Biochemist: Which surface of the target does this nanobody cover?

The target is glutathione peroxidase from Afipia: MSDELPDRLSVDPNSPFYDEKVLSRDIGIRFKGVEKTNIEEYCVSEGWVRMAVGSAKDRHGNPVTMKFSGTVEPYFKS

The starting nanobody is: QLQLVESGGGLVQPGGSLRLSCEASGFSAFVRYTGWYRQAPGKQRELVAFIDDDGSTEYADSVKGRFTISRDNAKNTVYLQMNSLRPEDTAIYYCAKALTPESIRDPGKGIYWGKGTPVTVSS

Folding the sequences together gives this model.
């Protein structure tokens, strides 16, 4: 059984990087060495995360997000 | 494995109260949004309450002022306090968790359902 996390992963069902099987697993994300729980997309090779900023919402009711550059370390918690 | 377990349903008289619980286990940190839905016989499943990631809440007009959604993150549990119950509230109540708020409001991809707990409001 492969135990690999993808290089890039998004919660957005319309993204080519959406993967429900991976997203349903118990995984964590460290960004610049700190555990983050509000990440909506990451890319390890390019070195960024997309996180919610403030309480602003888009026209679909989803959080407004921004990209933040830095070291990304996704991992399985178990 | 992923589990959503609803409890607290039952038979209650009009004007009564029930508190539903939805305990989640095995979900990743990405699955952060919770909604309560209900489905009456012969009707489509409808959203009755939603709690956003920041703790803000939204309710269907038919339940505003009577139902309260709340969350205990330490227990991975979301509650629905149902007061002033009416016969029209009779339904199977479902808990769901989702990857985005859009998935709660327009269910499709990125949403996970519990098995439901029946609520009957009858004299």
């Amino acid at each position: 059984m492969s135990d690999e996390l993808p290089d890039r992963l998004s919660v957005d069902p319309n993204s080519p990087f959406y993967d429900e099987k991976v997203l349903s697993r118990d995984i964590g994300i460290r960004f610049k060495g700190v555990e983050k729980t509000n990440i909506e997309e990451y890319c390890v090779s390019e070195g960024w995360v997309r996180m919610a900023v403030g309480s602003a919402k888009d026209r679909h009711g989803n959080p407004v997000t921004m990209k933040f550059s830095g070291t990304v370390e996704p991992y399985f918690k178990s | 494995q992923l589990q959503l377990v609803e409890s607290g349903g039952g038979l209650v008289q009009p004007g009564g109260s029930l508190r539903l619980s939805c305990e989640a286990s095995g979900f990743s940190a990405f699955v952060r949004y919770t909604g309560w839905y209900r489905q009456a016989p012969g009707k489509q499943r409808e959203l009755v309450a939603f709690i956003d990631d920041d703790g803000s809440t939204e309710y269907a007009d038919s339940v505003k002022g009577r139902f309260t959604i709340s969350r205990d993150n330490a227990k991975n549990t979301v509650y629905l306090q149902m007061n002033s119950l009416r016969p029209e509230d009779t339904a199977i109540y479902y808990c769901a968790k989702a990857l985005t708020p859009e998935s709660i409001r327009d269910p499709g991809k990125g949403i996970y359902w519990g098995k439901g707990t029946p609520v009957t409001v009858s004299s």

Structural biologist: It covers a hydrophobic patch formed by the target's Leu9, Val11, Tyr18, Leu23, Ile27 and Ile29, and reaches the loop from Lys57 to Pro63. Numbering is sequential along each chain, without an antibody scheme. All structures and binding effects here are computed, and none is measured. Each trial edits the nanobody's parent sequence, meaning the best design so far.

Biochemist: What does p.Glu102Pro do?

Structural biologist: Glu102, in CDR3, rests against the target's His60 and hydrogen-bonds to its Asn62 through side chain and backbone. The edit is predicted to destabilize the complex. No reliable binding geometry emerges, but proline lacks both a carboxylate and a backbone NH, so it probably cannot keep those bonds.

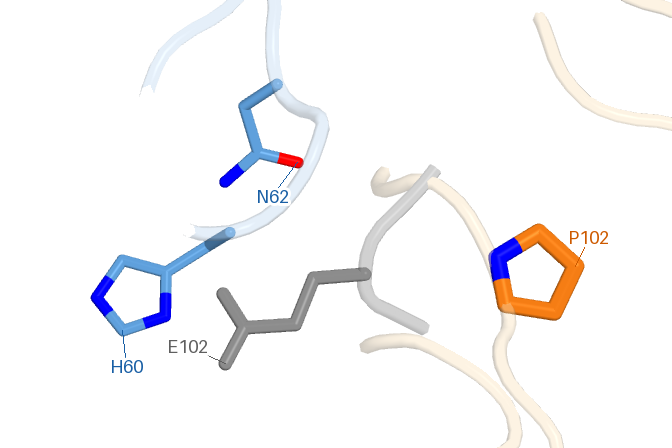
The p.Glu102Pro edit near target His60 and Asn62, with the old side chain gray, the new one orange and target residues blue. Throughout, dashed lines are the polar contacts of just the one model drawn; only those that persist from model to model count as bonds in the text.

Biochemist: And p.Leu99Trp?

Structural biologist: Leu99 of CDR3 sits against the target's Val11, Tyr18 and Leu23. Tryptophan is predicted to destabilize the complex. Its placement is uncertain, though the indole may be too bulky for a space that accommodates leucine.

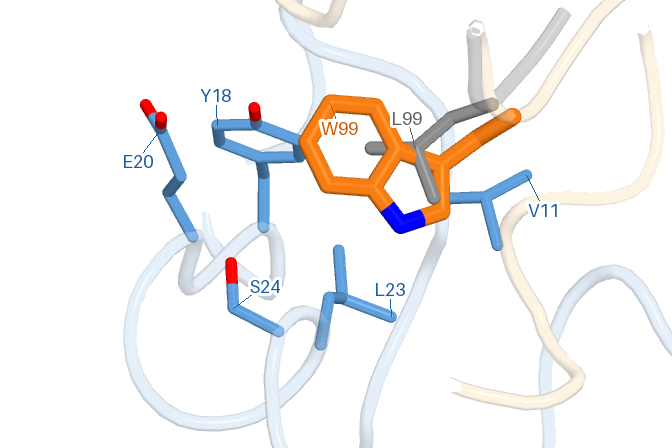
The p.Leu99Trp edit among target Val11, Tyr18 and Leu23.

Biochemist: What about p.Ser28Thr with p.Glu102Pro?

Structural biologist: Ser28, in CDR1, hydrogen-bonds to the backbone of target Leu23, while Glu102 holds target His60 and Asn62. The pair is predicted to destabilize the complex, leaving no dependable contacts to inspect. Proline is unfavorable alone, so threonine's own effect stays unknown.

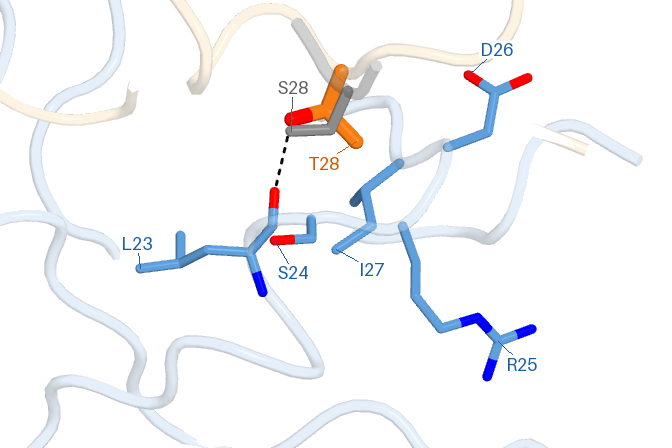
The p.Ser28Thr edit beside target residues Leu23 to Ile27.

Biochemist: How do p.Tyr33His and p.Pro101Gln fare?

Structural biologist: Tyr33 of CDR1 grazes the target's Glu40 and Pro63, and Pro101 of CDR3 lies along its Gly61, Asn62 and Pro63. Together the edits are predicted to destabilize the complex. The nanobody cannot be placed with confidence, so contacts offer no explanation.

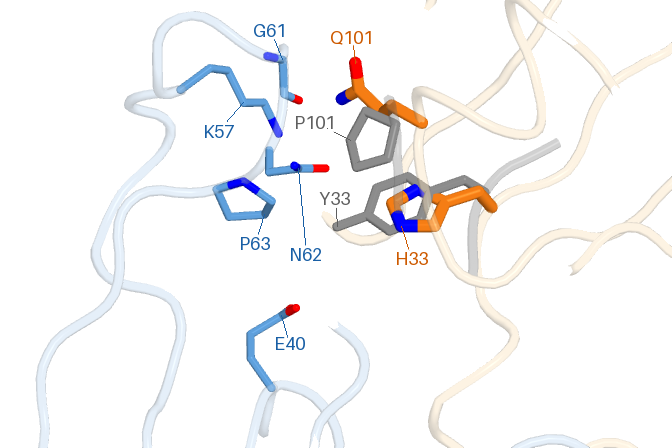
The p.Pro101Gln and p.Tyr33His edits with target Glu40, Lys57 and Gly61 to Pro63.

Biochemist: And p.Asp54His with p.Pro101Asn?

Structural biologist: Asp54, in CDR2, just reaches target Ser55, and Pro101 lies along the same target loop. This combination is also predicted to destabilize the complex. The geometry is unresolved, and either edit could be responsible.

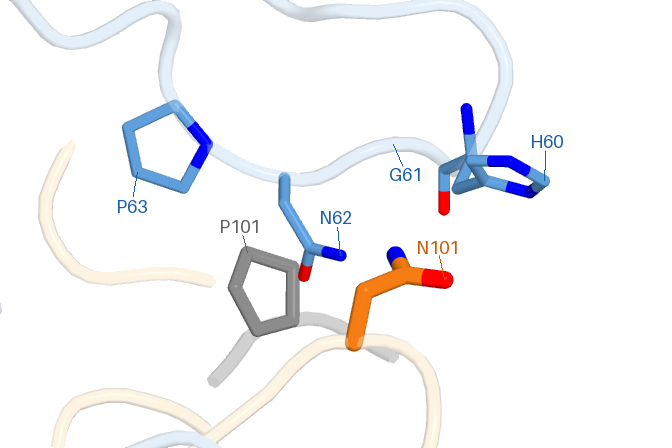
The p.Pro101Asn edit beside target residues His60 to Pro63.

Biochemist: What happens with p.Val31Ile and p.Glu102Arg?

Structural biologist: Val31 of CDR1 brushes target Leu23, and Glu102 bonds to target Asn62. The prediction is that they destabilize the complex. Arginine might disrupt glutamate's hydrogen bonding, but without a trustworthy structure or separate edits, that is conjecture.

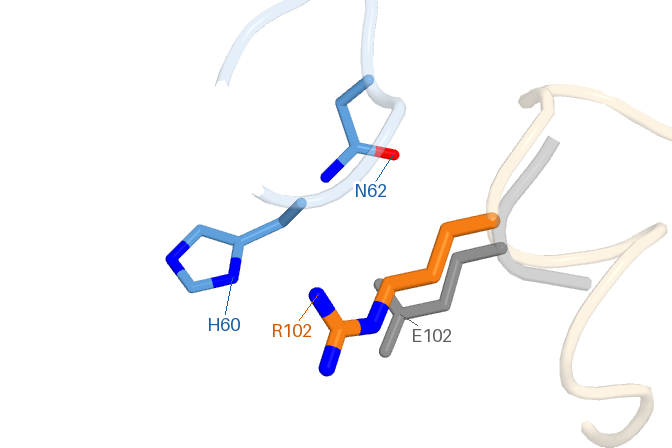
The p.Glu102Arg edit near target His60 and Asn62.

Biochemist: What about p.Leu99Phe with p.Lys109Trp?

Structural biologist: Leu99 meets the hydrophobic patch, and Lys109, also in CDR3, leans on target Pro13 and Tyr18. These edits are predicted to destabilize the complex, with no clear docking arrangement. Crowding at position 99 would fit the earlier tryptophan result, although position 109 may contribute.

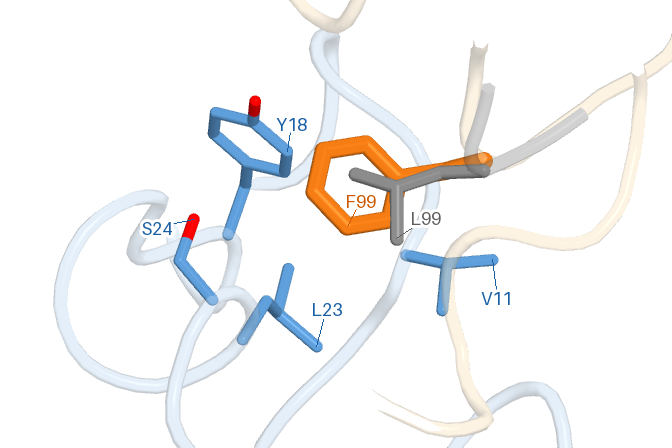
The p.Leu99Phe edit among target Val11, Tyr18, Leu23 and Ser24.

Biochemist: And p.Phe27Trp?

Structural biologist: Phe27, in CDR1, makes only glancing contact with target Asp26. Tryptophan is predicted to stabilize the complex greatly, and it enters the parent sequence. Its backbone hydrogen-bonds to target Asp26 and to the backbone of target Ile27. The nanobody's Leu2 and Tyr112 also gain bonds to the backbones of target Ser24 and Glu20, respectively. Since none of these bonds uses the indole, the larger ring probably helps by settling the loop against the target.

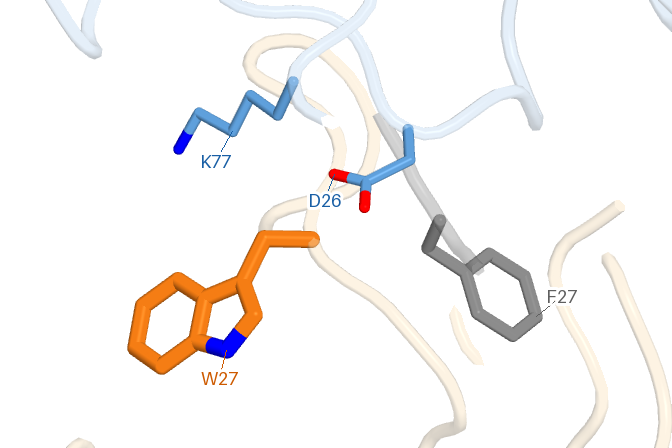
The p.Phe27Trp edit near target Asp26 and Lys77.

Biochemist: How about p.Glu102Arg with p.Lys109Arg?

Structural biologist: Glu102 still holds target His60 and Asn62, and Lys109 now rests on target Pro13. The pair is predicted to destabilize the complex severely. Arg109 bonds to the backbone of target Pro13 and reaches target Tyr18, but Arg102 only skims Asn62. Losing the grip on that target loop plausibly outweighs the gains.

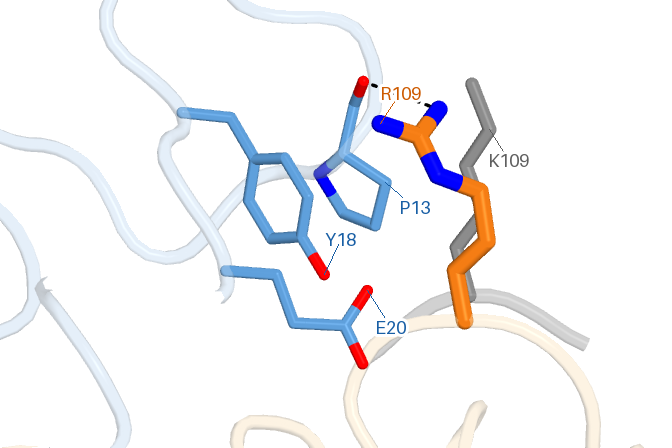
The p.Lys109Arg edit with target Pro13, Tyr18 and Glu20.

Biochemist: What do p.Asp52Gln and p.Thr100Tyr do?

Structural biologist: Asp52 of CDR2 forms a salt bridge with target Lys57, and Thr100 of CDR3 lightly touches target Val11 and Asn62. The edits are predicted to destabilize the complex strongly. Gln52 keeps only a hydrogen bond to that lysine, while Tyr100 bonds to target Asp12 and lies against target Pro13. CDR1 trades some hydrogen bonds for others, and Leu99 loses target Tyr18. The missing charge, the added bulk or both could be responsible.

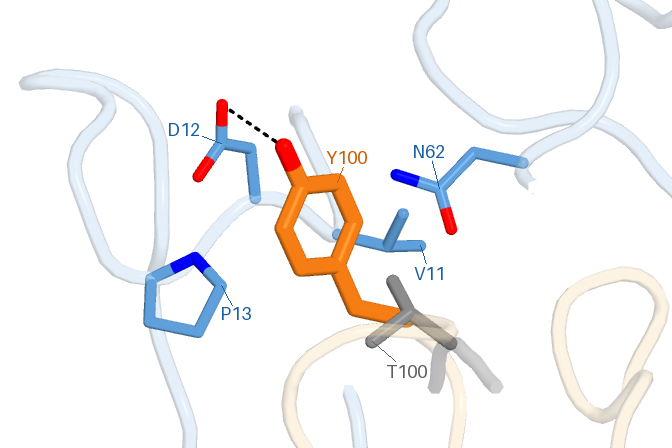
The p.Thr100Tyr edit with target Val11, Asp12, Pro13 and Asn62.

Biochemist: And p.Glu102Pro with p.Arg105Tyr?

Structural biologist: Glu102 bonds to target Asn62, while Arg105 of CDR3 sits at the edge of target His60 and Gly61. Together they are predicted to destabilize the complex greatly. No credible placement results. This agrees with proline's earlier cost and says little about tyrosine.

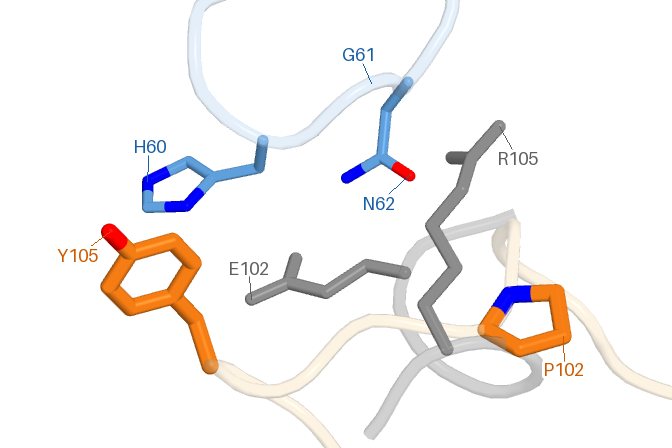
The p.Glu102Pro and p.Arg105Tyr edits near target His60, Gly61 and Asn62.

Biochemist: What about p.Thr100His?

Structural biologist: Thr100 has only marginal contact with target Val11 and Asn62. Histidine is predicted to destabilize the complex sharply. It merely brushes those residues and target Glu40, while the nanobody's Pro101 loses its packing against Asn62, and Glu102 loses target His60 and its backbone bond to Asn62. A ring here may displace neighboring CDR3 residues, which would also fit the tyrosine variant.

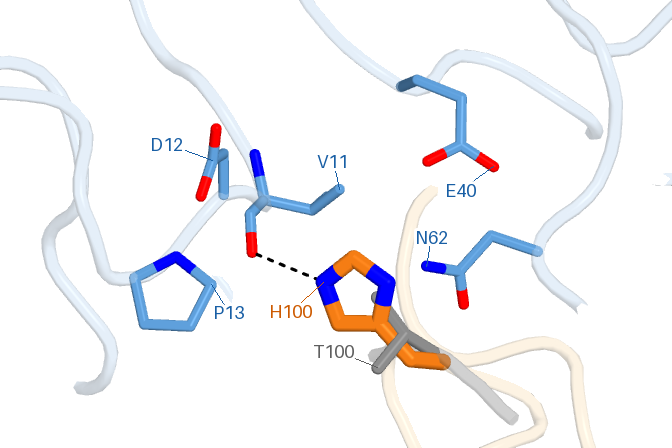
The p.Thr100His edit with target Val11, Glu40 and Asn62.

Biochemist: And p.Phe30Ile?

Structural biologist: Phe30 of CDR1 nestles among the target's Leu9, Val11, Leu23, Ile27, Ile29, Ile39 and Tyr42. Isoleucine is predicted to destabilize the complex severely. Its contacts cannot be assigned reliably, but a smaller, branched side chain probably cannot fill the pocket as the flat ring does, despite being hydrophobic.

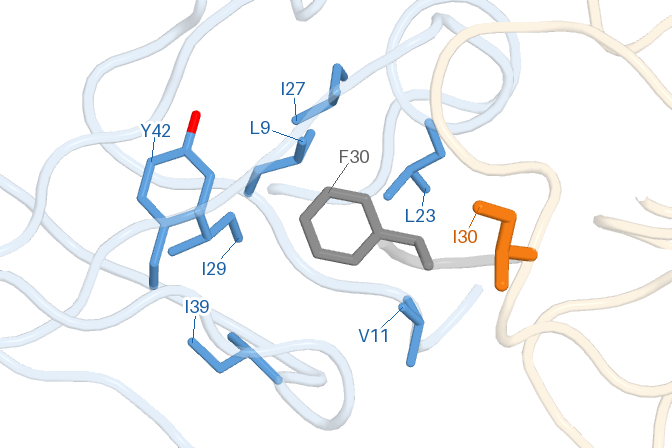
The p.Phe30Ile edit among target Leu9, Val11, Leu23, Ile27, Ile29, Ile39 and Tyr42.

Biochemist: How do p.Trp27Tyr and p.Leu99Ala fare?

Structural biologist: Trp27 bonds through its backbone to target Asp26 and Ile27, and Leu99 contacts target Val11, Tyr18 and Leu23. This trial is predicted to destabilize the complex. Tyr27 loses those bonds, Ala99 retains only Val11, and the nanobody's Gly110 loses its bond to target Tyr18. Both replacements may be too small, though their effects cannot be separated.

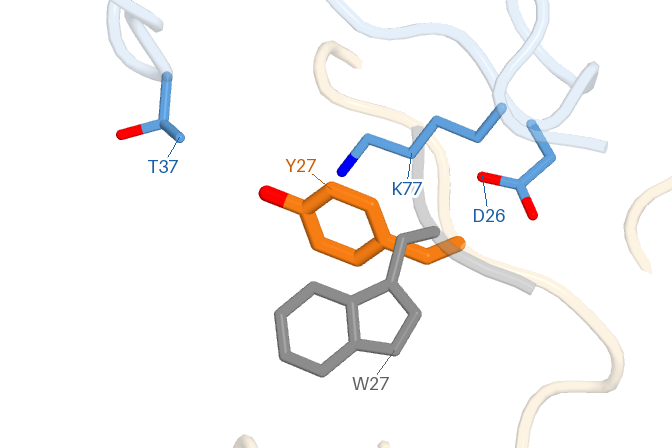
The p.Trp27Tyr edit near target Asp26, Thr37 and Lys77.

Biochemist: What about p.Pro101His with p.Ser103Ala?

Structural biologist: Pro101 lies along target Gly61 to Pro63, whereas Ser103 of CDR3 has no lasting target contact. The pair is predicted to stabilize the complex, so both join the parent sequence. His101 stays against target Gly61 and Asn62 and bonds to the backbone of target His60. In CDR1, Ala29 gains backbone bonds with target Asn38 and Ile39, although Trp27, Ser28 and Arg32 give up hydrogen bonds and Arg32 approaches the like-charged target Lys57. The new backbone pairing may outweigh those costs, but neither edit can be credited alone.

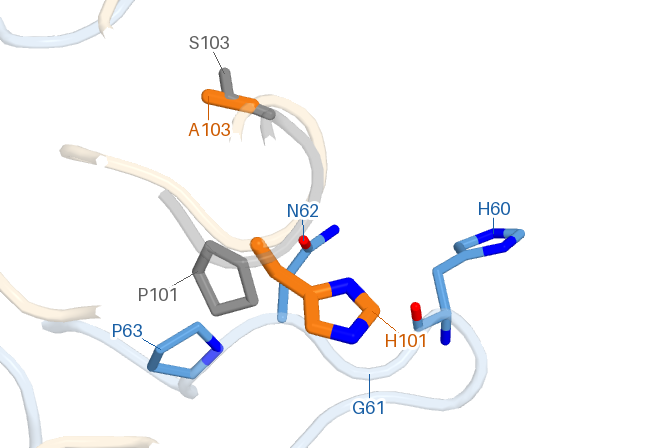
The p.Pro101His and p.Ser103Ala edits with target residues His60 to Pro63.

Biochemist: And p.Ala29Tyr?

Structural biologist: Ala29 pairs its backbone with target Ile27, Asn38 and Ile39, and tucks against target Ile29 and Ile39. Tyrosine is predicted to destabilize the complex greatly. It touches target Ile27 and Thr37, but the pairing disappears, even as the nanobody's Ser28 and Arg32 recover their bonds. The ring probably holds the backbones too far apart.

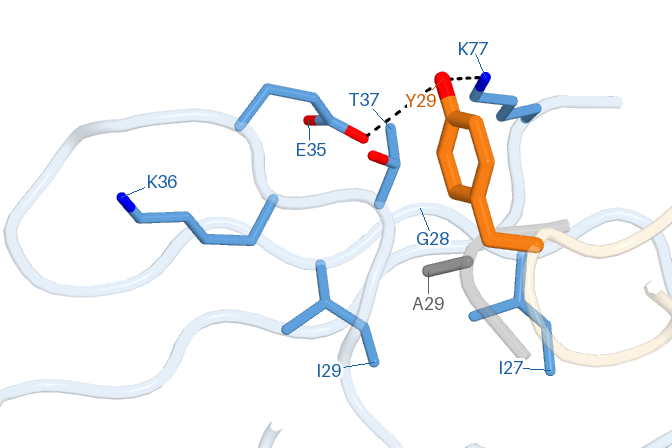
The p.Ala29Tyr edit near target Ile27, Ile29 and Thr37.

Biochemist: What do p.His101Leu and p.Tyr112Trp do?

Structural biologist: His101 bonds to the backbone of target His60 and contacts target Gly61 and Asn62, while Tyr112 of CDR3 rests on target Ser24. These edits are predicted to stabilize the complex, and both are kept. Leu101 preserves the packing without the hydrogen bond, and Trp112 covers target Leu23 as well as Ser24. The nanobody's Ser56 and Gly110 gain bonds to target Lys57 and Glu20, respectively. Wider coverage of the hydrophobic patch may help, though neither edit is isolated.

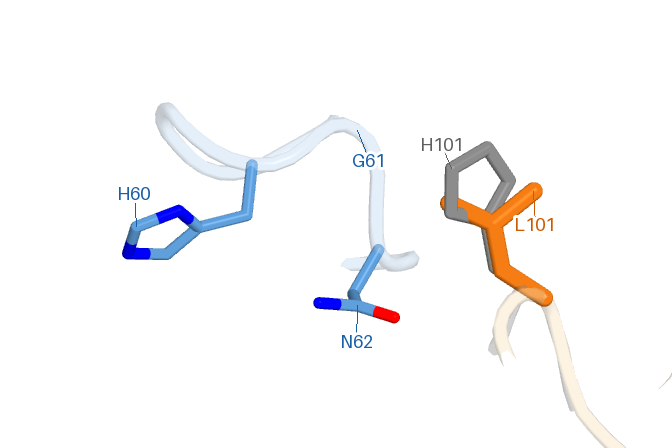
The p.His101Leu edit beside target His60, Gly61 and Asn62.

Biochemist: Which design is best overall?

Structural biologist: The one carrying p.Phe27Trp, p.Pro101Leu, p.Ser103Ala and p.Tyr112Trp. This set is predicted to stabilize the complex greatly relative to the start, with a confidently modelled interface.

Its sequence is: QLQLVESGGGLVQPGGSLRLSCEASGWSAFVRYTGWYRQAPGKQRELVAFIDDDGSTEYADSVKGRFTISRDNAKNTVYLQMNSLRPEDTAIYYCAKALTLEAIRDPGKGIWWGKGTPVTVSS

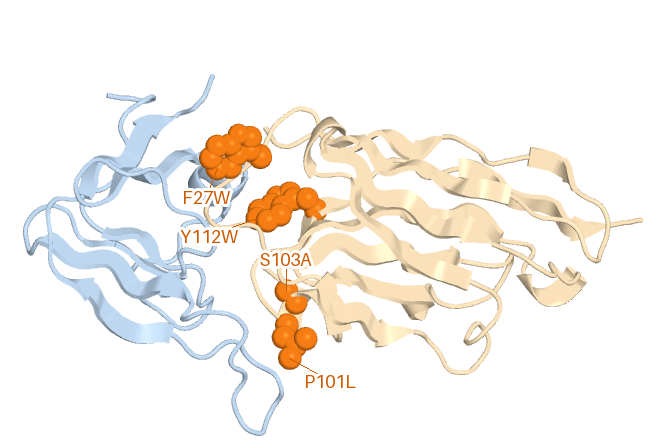
The whole final complex, with the target pale blue, the nanobody pale orange and side chains that differ from the start as orange spheres.

Biochemist: So what does this target want from a binder?

Structural biologist: The predictions favor closely fitted hydrophobic side chains surrounded by backbone hydrogen bonds. On the nanobody, that means an aromatic Phe30 in the pocket, a medium-sized Leu99 beside it, and a small Ala29 that lets the backbones pair. Tryptophan at position 27, which ends up against target Glu35 and Lys77, gives the only predicted gain traceable to a single edit. Leu101 and Trp112 are favored as a pair.

Target Lys57 is met by the nanobody's acidic Asp52 and Asp54 and polar Ser56. The predictions also favor keeping the nanobody's Glu102, since every trial replacing it fares worse, although it is not among the final design's main contacts. They argue against proline at position 102, isoleucine at position 30, and bulky rings at positions 29, 99 and 100.